# Antibody Fv substitutions against a Cyanophyceae UPF0175 family protein

Target, a UPF0175 family protein from Cyanophyceae: MMSQLKIDYPETLPDALQQMQEQFEQEAKMAMAVKLFEMKRISSGLAAQLAGINRITFLLNLHRYSTYGCYEVQ

Starting antibody Fv: VH: QVQLVQSGAEVKKPGSSVKVSCKASGGSLKYAIIGWVRQAPGQGLEWVGSVIPDLDFTNYARKFQGRVTITADKSSNIAYMELTSLRFEDTAVYYCARTENLRVRGSTKLSSQVYAVWGQGTTVTVSS VL: QSALTQPPSASGSPGQSVTISCTGTYNDIGKYDTVSWYQQHAGKVPKLMIFEVSNRPSGVPDRFSGSKSGNTASLTVSGLQAEDEADYYCSSTDFETGHQVFGGGTKLTVL

Co-folded model of the target and the binder:
Amino acid sequence: MMSQLKIDYPETLPDALQQMQEQFEQEAKMAMAVKLFEMKRISSGLAAQLAGINRITFLLNLHRYSTYGCYEVQ
Amino acid sequence: QVQLVQSGAEVKKPGSSVKVSCKASGGSLKYAIIGWVRQAPGQGLEWVGSVIPDLDFTNYARKFQGRVTITADKSSNIAYMELTSLRFEDTAVYYCARTENLRVRGSTKLSSQVYAVWGQGTTVTVSS
Amino acid sequence: QSALTQPPSASGSPGQSVTISCTGTYNDIGKYDTVSWYQQHAGKVPKLMIFEVSNRPSGVPDRFSGSKSGNTASLTVSGLQAEDEADYYCSSTDFETGHQVFGGGTKLTVL
């Protein structure tokens, strides 16, 4: 059984992030899932379900949301 | 920046085991993935497996399941790869490699196991 | 685990463009943008050239570019230079298993 969360956002937001709407929405879900997982509020399995990806893929992408390392912009 | 320094060359007999170490120094990255990639003489790169030390999560290529154990010690920043029941075809250079958070403006792509930093390699020779 | 398919060799003259293909499956190339490319000079360790299909890390010249169509990724080296002579490997993550897969490698020769 799935529930929906409706989030209103400025319609210009995906363009400001240089994303298509679907990409923005997927990134928002992933960011929320990662944060809840890091706060220990949900398991990695539930976080993966929230993000809409399998658990292995979720775990393998956690490093993308770390603030410890450097990253490069082209 | 992060540097990966590996243990020295090994010469082993068939049927024995080898354990290679990989020490990370410099910057750290939470949930970093440490991968092990080997290259037989004159051959291409072959993924052996990986570990996410912060999660104690390991993943092994099917070819190596049952013979490889990848571990990590978070406190010392050392990862290990142990390969057992060595065969002549296991002769190779074994690299460790690590992910970095390489964000690009506007990117939302799922990007996993992007090996931005590589160790110098450890030569393992299996000979009788 | 299946390797990604690359041509074993490619060549070009200085100043020309060369494209190296990398073919896999929906699970490793088609579904997500997880392809990376590595350059390896003889006797050296691999160096990351492209990640997420088309992104360059800092310090990689803009004459290296990447793209993907369906289950095939491509690395293009334009303005070919002598130092580009190396082996090139594509790699990607299979989204079902989390396994990393490498291509067989392409030896690029600068004529």
């Amino acid at each position: 059984m799935m529930s929906q969360l409706k989030i209103d956002y400025p319609e210009t937001l995906p363009d400001a992030l240089q994303q298509m709407q679907e990409q923005f929405e997927q990134e928002a879900k992933m960011a929320m899932a990662v944060k809840l997982f890091e706060m220990k509020r949900i398991s990695s399995g539930l976080a993966a379900q929230l993000a809409g990806i399998n658990r292995i893929t979720f775990l393998l992408n956690l490093h993308r949301y770390s603030t410890y390392g450097c990253y490069e912009v082209q | 920046q992060v540097q990966l320094v590996q243990s020295g060359a090994e010469v082993k007999k068939p049927g024995s085991s080898v354990k290679v170490s990989c020490k990370a120094s410099g910057g750290s990255l939470k949930y970093a993935i440490i991968g092990w990639v080997r290259q037989a003489p004159g051959q291409g790169l072959e993924w052996v497996g990986s570990v996410i030390p912060d999660l104690d999560f390991t993943n092994y290529a099917r070819k190596f399941q049952g013979r490889v154990t990848i571990t990590a010690d978070k406190s010392s920043n050392i990862a290990y790869m142990e390969l057992t029941s060595l065969r002549f075809e296991d002769t190779a250079v074994y690299y460790c490699a690590r992910t970095e958070n390489l964000r690009v403006r506007g990117s939302t792509k799922l990007s996993s196991q992007v090996y931005a930093v590589w160790g110098q390699g450890t030569t393992v020779t299996v000979s009788s | 685990q299946s390797a990604l398919t690359q041509p074993p060799s490619a060549s070009g003259s200085p100043g020309q463009s060369v494209t190296i293909s990398c073919t896999g499956t929906y699970n490793d190339i088609g579904k997500y943008d997880t392809v990376s490319w590595y350059q390896q000079h003889a006797g050296k360790v691999p160096k990351l050239m492209i990640f997420e299909v088309s992104n360059r890390p800092s310090g990689v010249p803009d004459r290296f570019s990447g793209s993907k169509s369906g289950n095939t990724a491509s690395l293009t080296v334009s303005g070919l230079q002598a130092e580009d002579e190396a082996d090139y490997y594509c790699s990607s993550t299979d989204f079902e298993t989390g396994h990393q897969v490498f291509g067989g490698g392409t030896k690029l020769t600068v004529l």

The site was mostly helical and centred on target residues 53 to 68, where hydrophobic L59 and L60 lay beside polar N61, H63 and R64. The heavy chain (HC) covered most of it, with CDR-H3 also reaching Q18, Q19, Q23 and E27, while the light chain (LC) met N54 and T57.

Binder residues carry an HC or LC label, unlabelled residues are the target's, and numbering is sequential along each chain. All structures and binding effects were model predictions, so experiments might show something different.

## Mutant 1: HC T to I at position 99

HC T99, at the base of CDR-H3, rested against H63. With isoleucine there, predicted affinity fell far below that of the starting design. The mutant could not be placed reliably, so no contacts explained the drop, though the larger side chain may have lacked room.

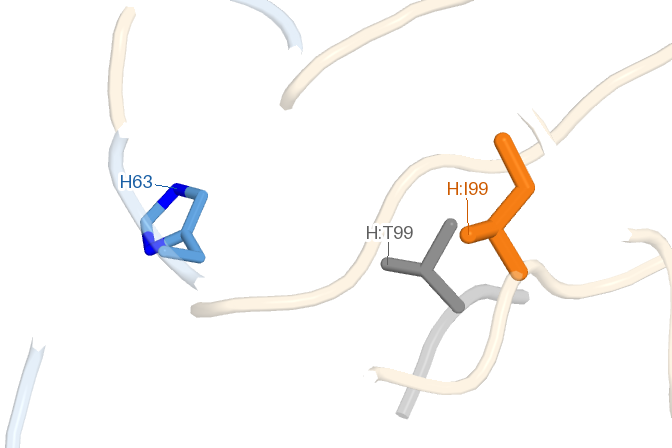
HC T to I at position 99 beside H63, with the old side chain gray, the new one orange and target residues blue. These views use one predicted model apiece and draw its polar contacts as dashes; the description keeps to bonds found in a majority of the models.

## Mutant 2: HC K to P at position 109

In CDR-H3, HC K109 made a backbone hydrogen bond to R64. The proline mutant was predicted to bind far more tightly and became the current lead.

HC P109 kept that bond, added one to Y65 and nestled against Q23, Q26 and E27. HC R105 and HC G106 gained hydrogen bonds to the backbones of A16 and L17, respectively, and HC K30 formed a salt bridge with E38. Proline restricts the backbone, so it probably held the loop in a shape that suited this surface.

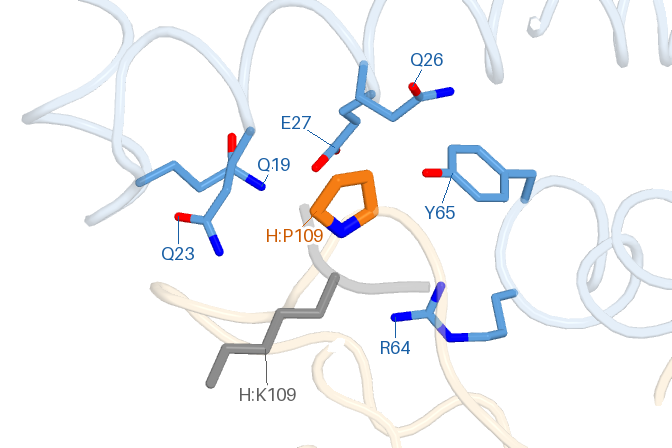
HC K to P at position 109 among Q19, Q23, Q26, E27, R64 and Y65, with the old binder overlaid on the new pose.

## Mutant 3: HC Y to G at position 31

HC Y31 in CDR-H1 hydrogen-bonded to E38 and lay against E38, L62 and H63. The mutant scored below the current lead. Glycine only grazed H63 and Y68, HC L29 left H63, and the HC K30 salt bridge disappeared. Removing the ring likely left a gap and loosened the loop.

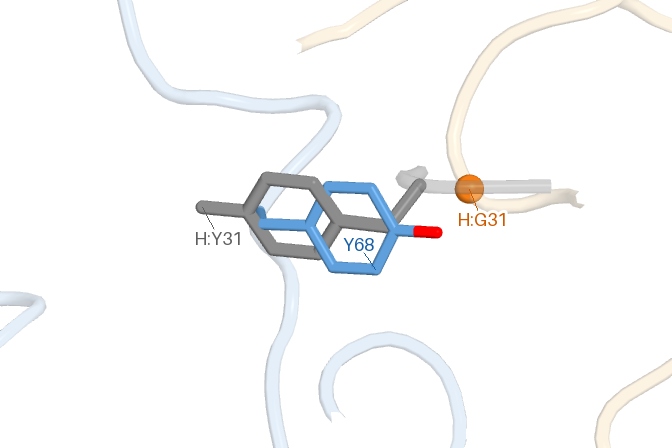
HC Y to G at position 31 near Y68, with the old binder overlaid on the new pose.

## Mutant 4: LC Y to K at position 32

LC Y32 in CDR-L1 made only glancing contact with I53. Predicted affinity fell sharply with lysine. The new side chain found no lasting partner, and HC R105, HC G106 and HC S107 lost their hydrogen bonds to A16, L17 and Q19. The tyrosine may have supported CDR-H3, a role its own target contact would not reveal.

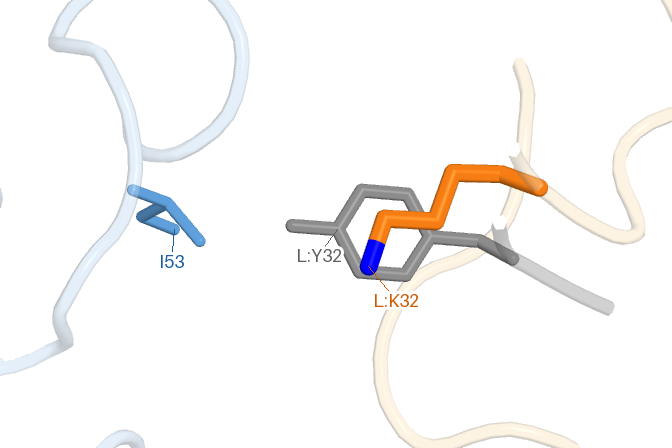
LC Y to K at position 32, near I53.

## Mutant 5: HC P to T at position 109

HC P109 touched Q23, Q26 and E27, and its backbone bonded to R64 and Y65. The modelled interface deteriorated with threonine. HC T109 lost Q23 and Y65, the loop's bonds to A16 and L17 broke, and HC L110 left Q26. This reversal fitted the idea that proline organised its neighbours.

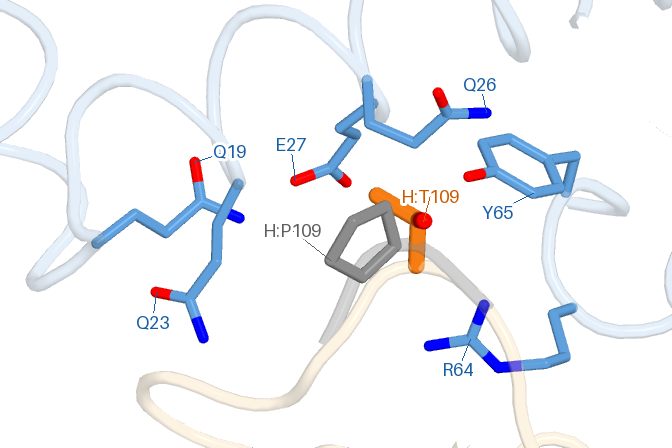
HC P to T at position 109, with Q19, Q23, Q26, E27, R64 and Y65.

## Mutant 6: HC Q to P at position 113

Further along CDR-H3, HC Q113 leaned on L60. Predicted affinity rose, and this substitution joined HC P109 in the current lead.

HC P113 still touched L60, and HC N101 gained a hydrogen bond to the R64 backbone, although the HC K30 salt bridge and the HC L55 contact with L59 were lost. A nonpolar ring plausibly suited L60 better than glutamine did, while also stiffening the loop.

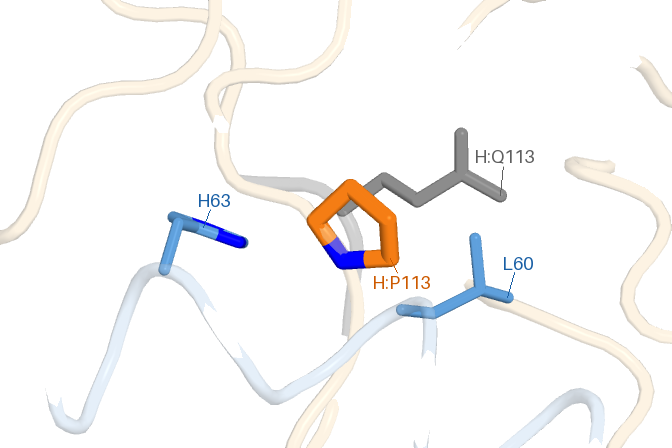
HC Q to P at position 113, beside L60 and H63.

## Mutant 7: HC L to I at position 110

HC L110 in CDR-H3 sat against Q26, M30, I53 and N61. The mutant scored about level with the current lead and was not kept. Isoleucine retained all but N61, and the HC K30 salt bridge returned. This partly hydrophobic patch seemed to accept either isomer.

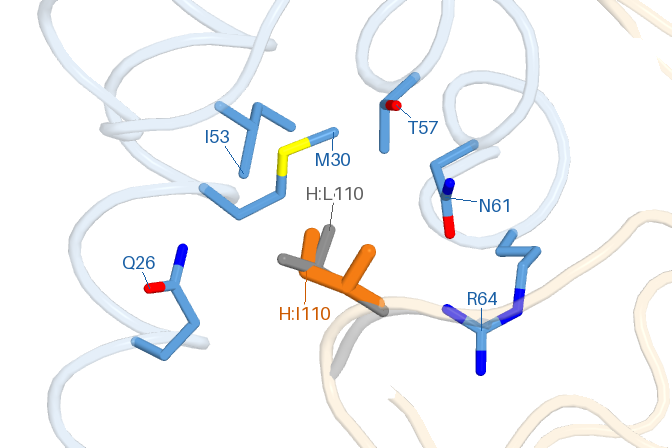
HC L to I at position 110, with Q26, M30, I53, T57, N61 and R64.

## Mutant 8: HC L to T at position 29

In CDR-H1, HC L29 contacted H63 and Y68. Predicted affinity hardly moved, leaving the current lead in place. Threonine merely brushed Y68 and HC I33 lost H63, but HC K30 gained the E38 salt bridge and a backbone hydrogen bond to Y68. The gains may have offset the losses.

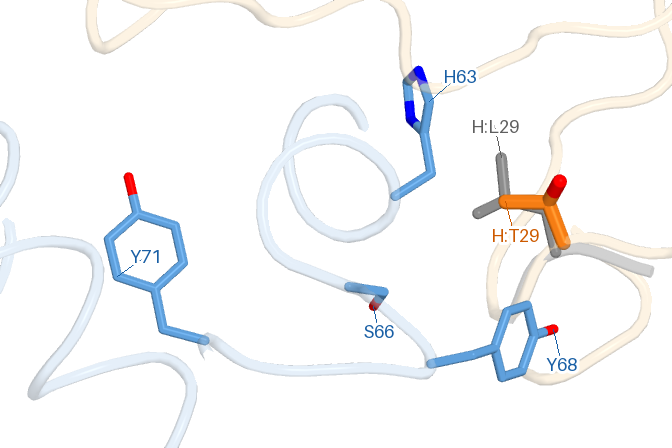
HC L to T at position 29, near H63, S66, Y68 and Y71.

## Mutant 9: HC T to N at position 99 and T to S at position 108

HC T99 touched H63, while HC T108, also in CDR-H3, bonded to R64 through its backbone. This pair of substitutions scored far below the current lead.

HC S108 kept its bond and HC N99 gained one to H63. However, HC L29 lost H63, and HC Y31 traded its packing against E38 and L62 for Y68. Disturbance of CDR-H1 was a likely cost, though this mutant could not separate the substitutions.

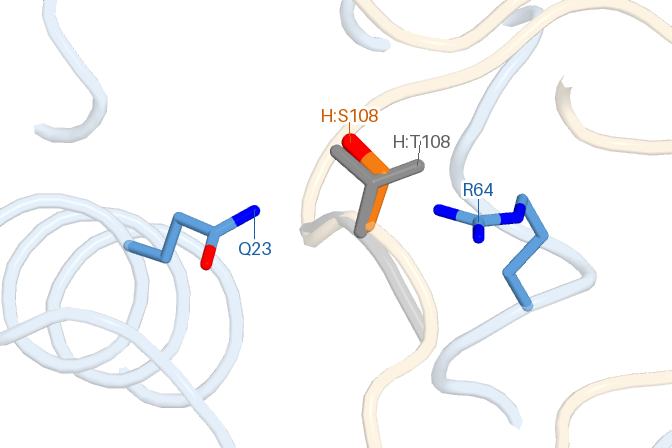
HC T to S at position 108, with Q23 and R64.

## Mutant 10: HC P to R at position 109 and S to G at position 111

HC P109 met Q23, Q26, E27, R64 and Y65, and nearby HC S111 made a backbone hydrogen bond to N61. The double mutant was predicted to bind far more weakly.

HC G111 preserved its bond, but HC R109 kept only the backbone bond to R64. The binder shifted, bringing HC D54 onto H63 and costing CDR-H1 packing. Both substitutions allowed more backbone freedom, which may have unsettled CDR-H3.

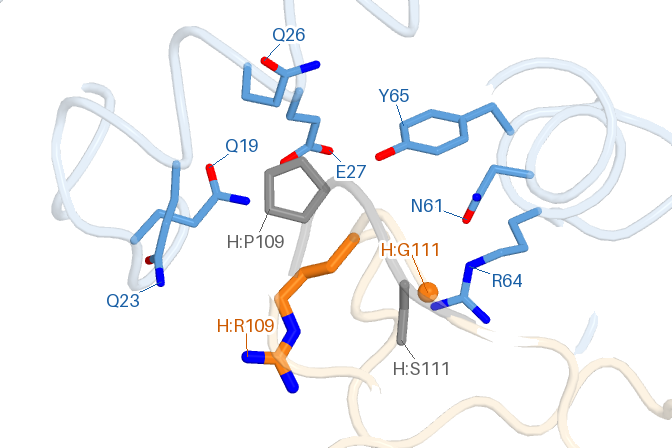
HC P to R at position 109 and S to G at position 111, with Q23, Q26, E27, N61, R64 and Y65.

## Mutant 11: HC P to R at position 109 and LC F to E at position 95

HC P109 had the same partners as before, while LC F95 in CDR-L3 lay against T57 and made a backbone bond to N54. The modelled interface deteriorated badly.

LC E95 added a hydrogen bond to N54, but HC R109 again held only R64, and the binder shifted with similar CDR-H1 losses. The resemblance to mutant 10 suggested the shared arginine as the cause, although it was never tried alone.

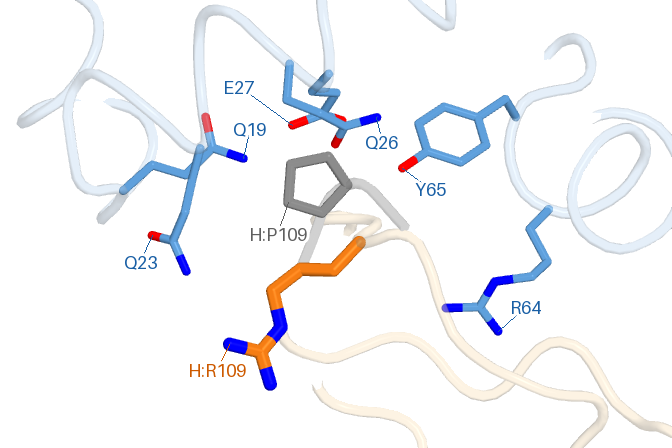
HC P to R at position 109, with Q19, Q23, Q26, E27, R64 and Y65.

## Mutant 12: HC T to N at position 99

Here HC T99, which rested on H63, was changed alone. Predicted affinity fell, though less steeply than in mutant 9. Asparagine made no stable target contact, the binder moved, and HC L29 and HC Y31 lost packing. Since isoleucine had also fared poorly, threonine's combination of small size and a hydroxyl seemed to matter.

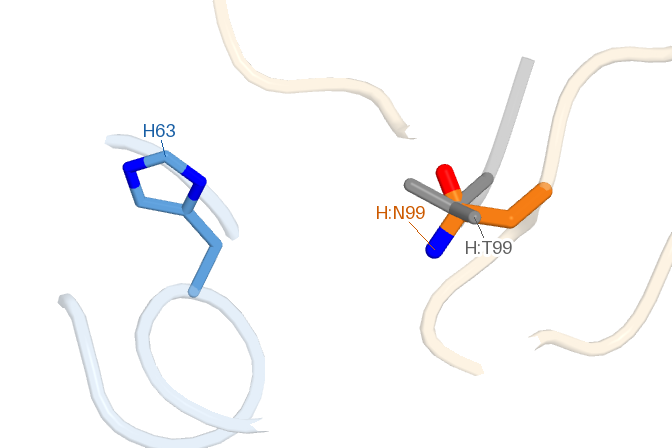
HC T to N at position 99, beside H63.

## Mutant 13: HC Y to I at position 31 and R to T at position 103

HC Y31 engaged E38, L62 and H63. HC R103 in CDR-H3 formed a salt bridge with E27 and lay against R64 despite their like charges. Replacing both brought a large fall in predicted affinity.

HC I31 kept L62 and H63 but lost E38, HC T103 had no persistent partner, and the bond from HC N101 to R64 disappeared. Losing contact with both glutamates probably outweighed any relief of charge repulsion, but each substitution's share remained unknown.

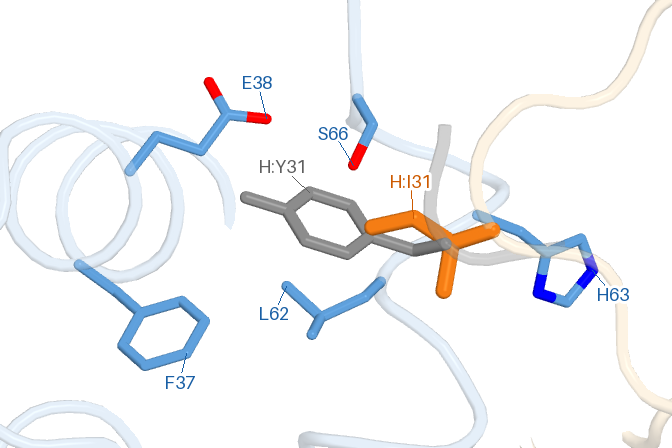
HC Y to I at position 31, with F37, E38, L62, H63 and S66.

## Mutant 14: HC S to G at position 111

HC S111 held N61 through its backbone. Glycine scored about the same as the current lead and was not adopted. The bond survived, presumably because it needed no side chain, although HC L110 lost N61. This made arginine the likelier cause of the fall in mutant 10.

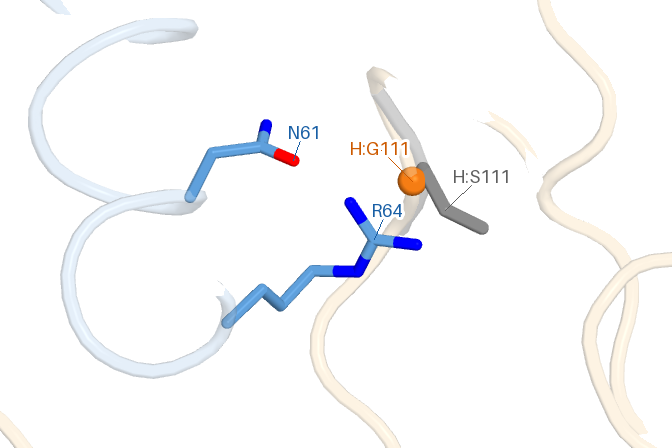
HC S to G at position 111, near N61 and R64.

## Mutant 15: HC P to L at position 109

HC P109 fitted against Q23, Q26 and E27 while bonding to R64 and Y65. With leucine, the Fv was predicted to bind much more weakly.

HC L109 touched Q26, E27, M30 and Y65 and kept the R64 bond, but lost Q23 and the Y65 bond. Meanwhile, HC L110 lost Q26 and M30. The larger side chain apparently took its neighbour's place as well as giving up proline's rigidity.

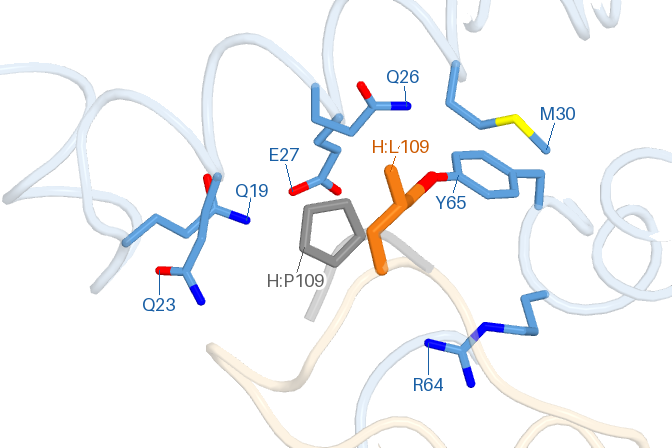
HC P to L at position 109, with Q23, Q26, E27, M30, R64 and Y65.

## Mutant 16: HC L to V at position 55

HC L55 in CDR-H2 contacted F37. Predicted affinity was essentially unchanged, so the current lead stood. Valine still reached F37, while HC K30 gained Y68 and HC L29 lost H63. A smaller hydrophobic side chain appeared sufficient.

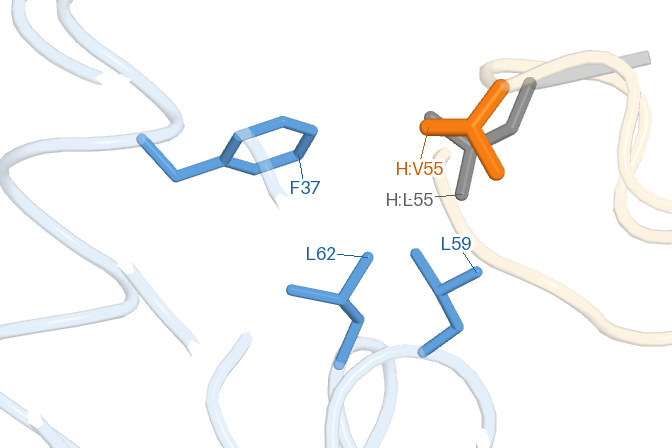
HC L to V at position 55, near F37, L59 and L62.

## Mutant 17: LC F to D at position 95

LC F95 rested on T57, with its backbone bonded to N54. The modelled interface was about as good with aspartate, which was not carried forward. LC D95 kept the N54 bond and hydrogen-bonded to T57, perhaps an even exchange for the ring's packing.

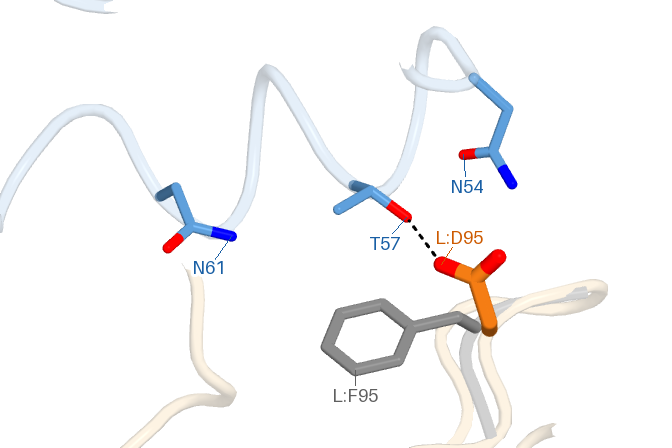
LC F to D at position 95, with N54, T57 and N61.

## Mutant 18: HC L to I at position 110 and S to G at position 112

HC L110 touched Q26, M30, I53 and N61, whereas HC S112, in the same loop, had no consistent target contact. The mutant scored above the current lead and replaced it.

HC I110 kept Q26, M30 and I53, and HC G112 skimmed N61 and R64. LC F95 exchanged packing for a backbone bond to T57, and HC S107 lost a bond to R64. These contacts did not clearly explain the gain. Because isoleucine alone had been neutral, glycine probably helped the loop settle, either independently or together with it.

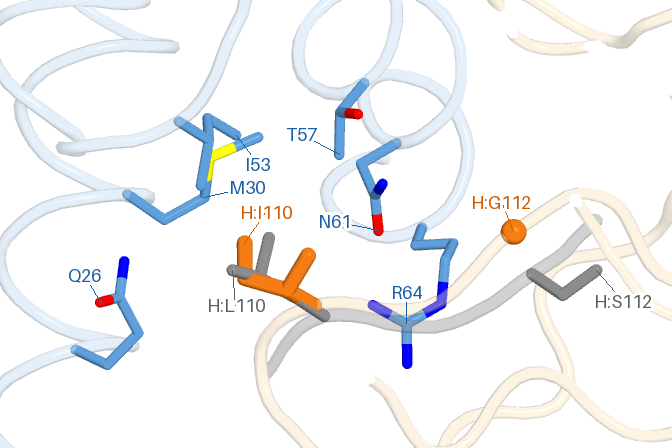
HC L to I at position 110 and S to G at position 112, with Q26, M30, I53, T57, N61 and R64.

## The overall best design and what the predictions favored

Mutant 18 was the best overall: VH: QVQLVQSGAEVKKPGSSVKVSCKASGGSLKYAIIGWVRQAPGQGLEWVGSVIPDLDFTNYARKFQGRVTITADKSSNIAYMELTSLRFEDTAVYYCARTENLRVRGSTPISGPVYAVWGQGTTVTVSS VL: QSALTQPPSASGSPGQSVTISCTGTYNDIGKYDTVSWYQQHAGKVPKLMIFEVSNRPSGVPDRFSGSKSGNTASLTVSGLQAEDEADYYCSSTDFETGHQVFGGGTKLTVL

It carried HC K to P at position 109, L to I at position 110, S to G at position 112 and Q to P at position 113. Its interface was modelled with confidence, and it was predicted to bind far more tightly than the starting Fv.

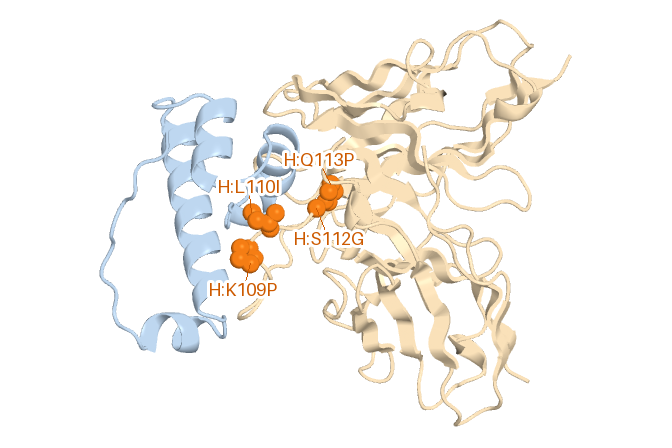
The whole final complex, with the target pale blue, the binder pale orange and side chains that differ from the start as orange spheres.

The predictions favored a precisely shaped CDR-H3 whose backbone could bond to N61, R64 and Y65. That meant HC P109 against Q23, Q26 and E27, a branched hydrophobic residue at HC 110 against M30 and I53, and HC P113 against L60. HC G112 was favored alongside HC I110, the only setting in which it was tried.

Around that core, the best models kept small HC T99 beside H63, aromatic HC Y31 across E38, L62 and H63, and LC Y32 as a possible loop support. They also paired HC R103 with E27, though its contribution was never isolated. There was room for threonine at HC 29, valine at HC 55, glycine at HC 111 or aspartate at LC 95.

The predictions argued against replacing HC P109, enlarging HC T99, removing the HC Y31 ring or putting lysine at LC 32. New contacts were generally a poor trade when they came with a displaced HC Y31 or a disturbed CDR-H3.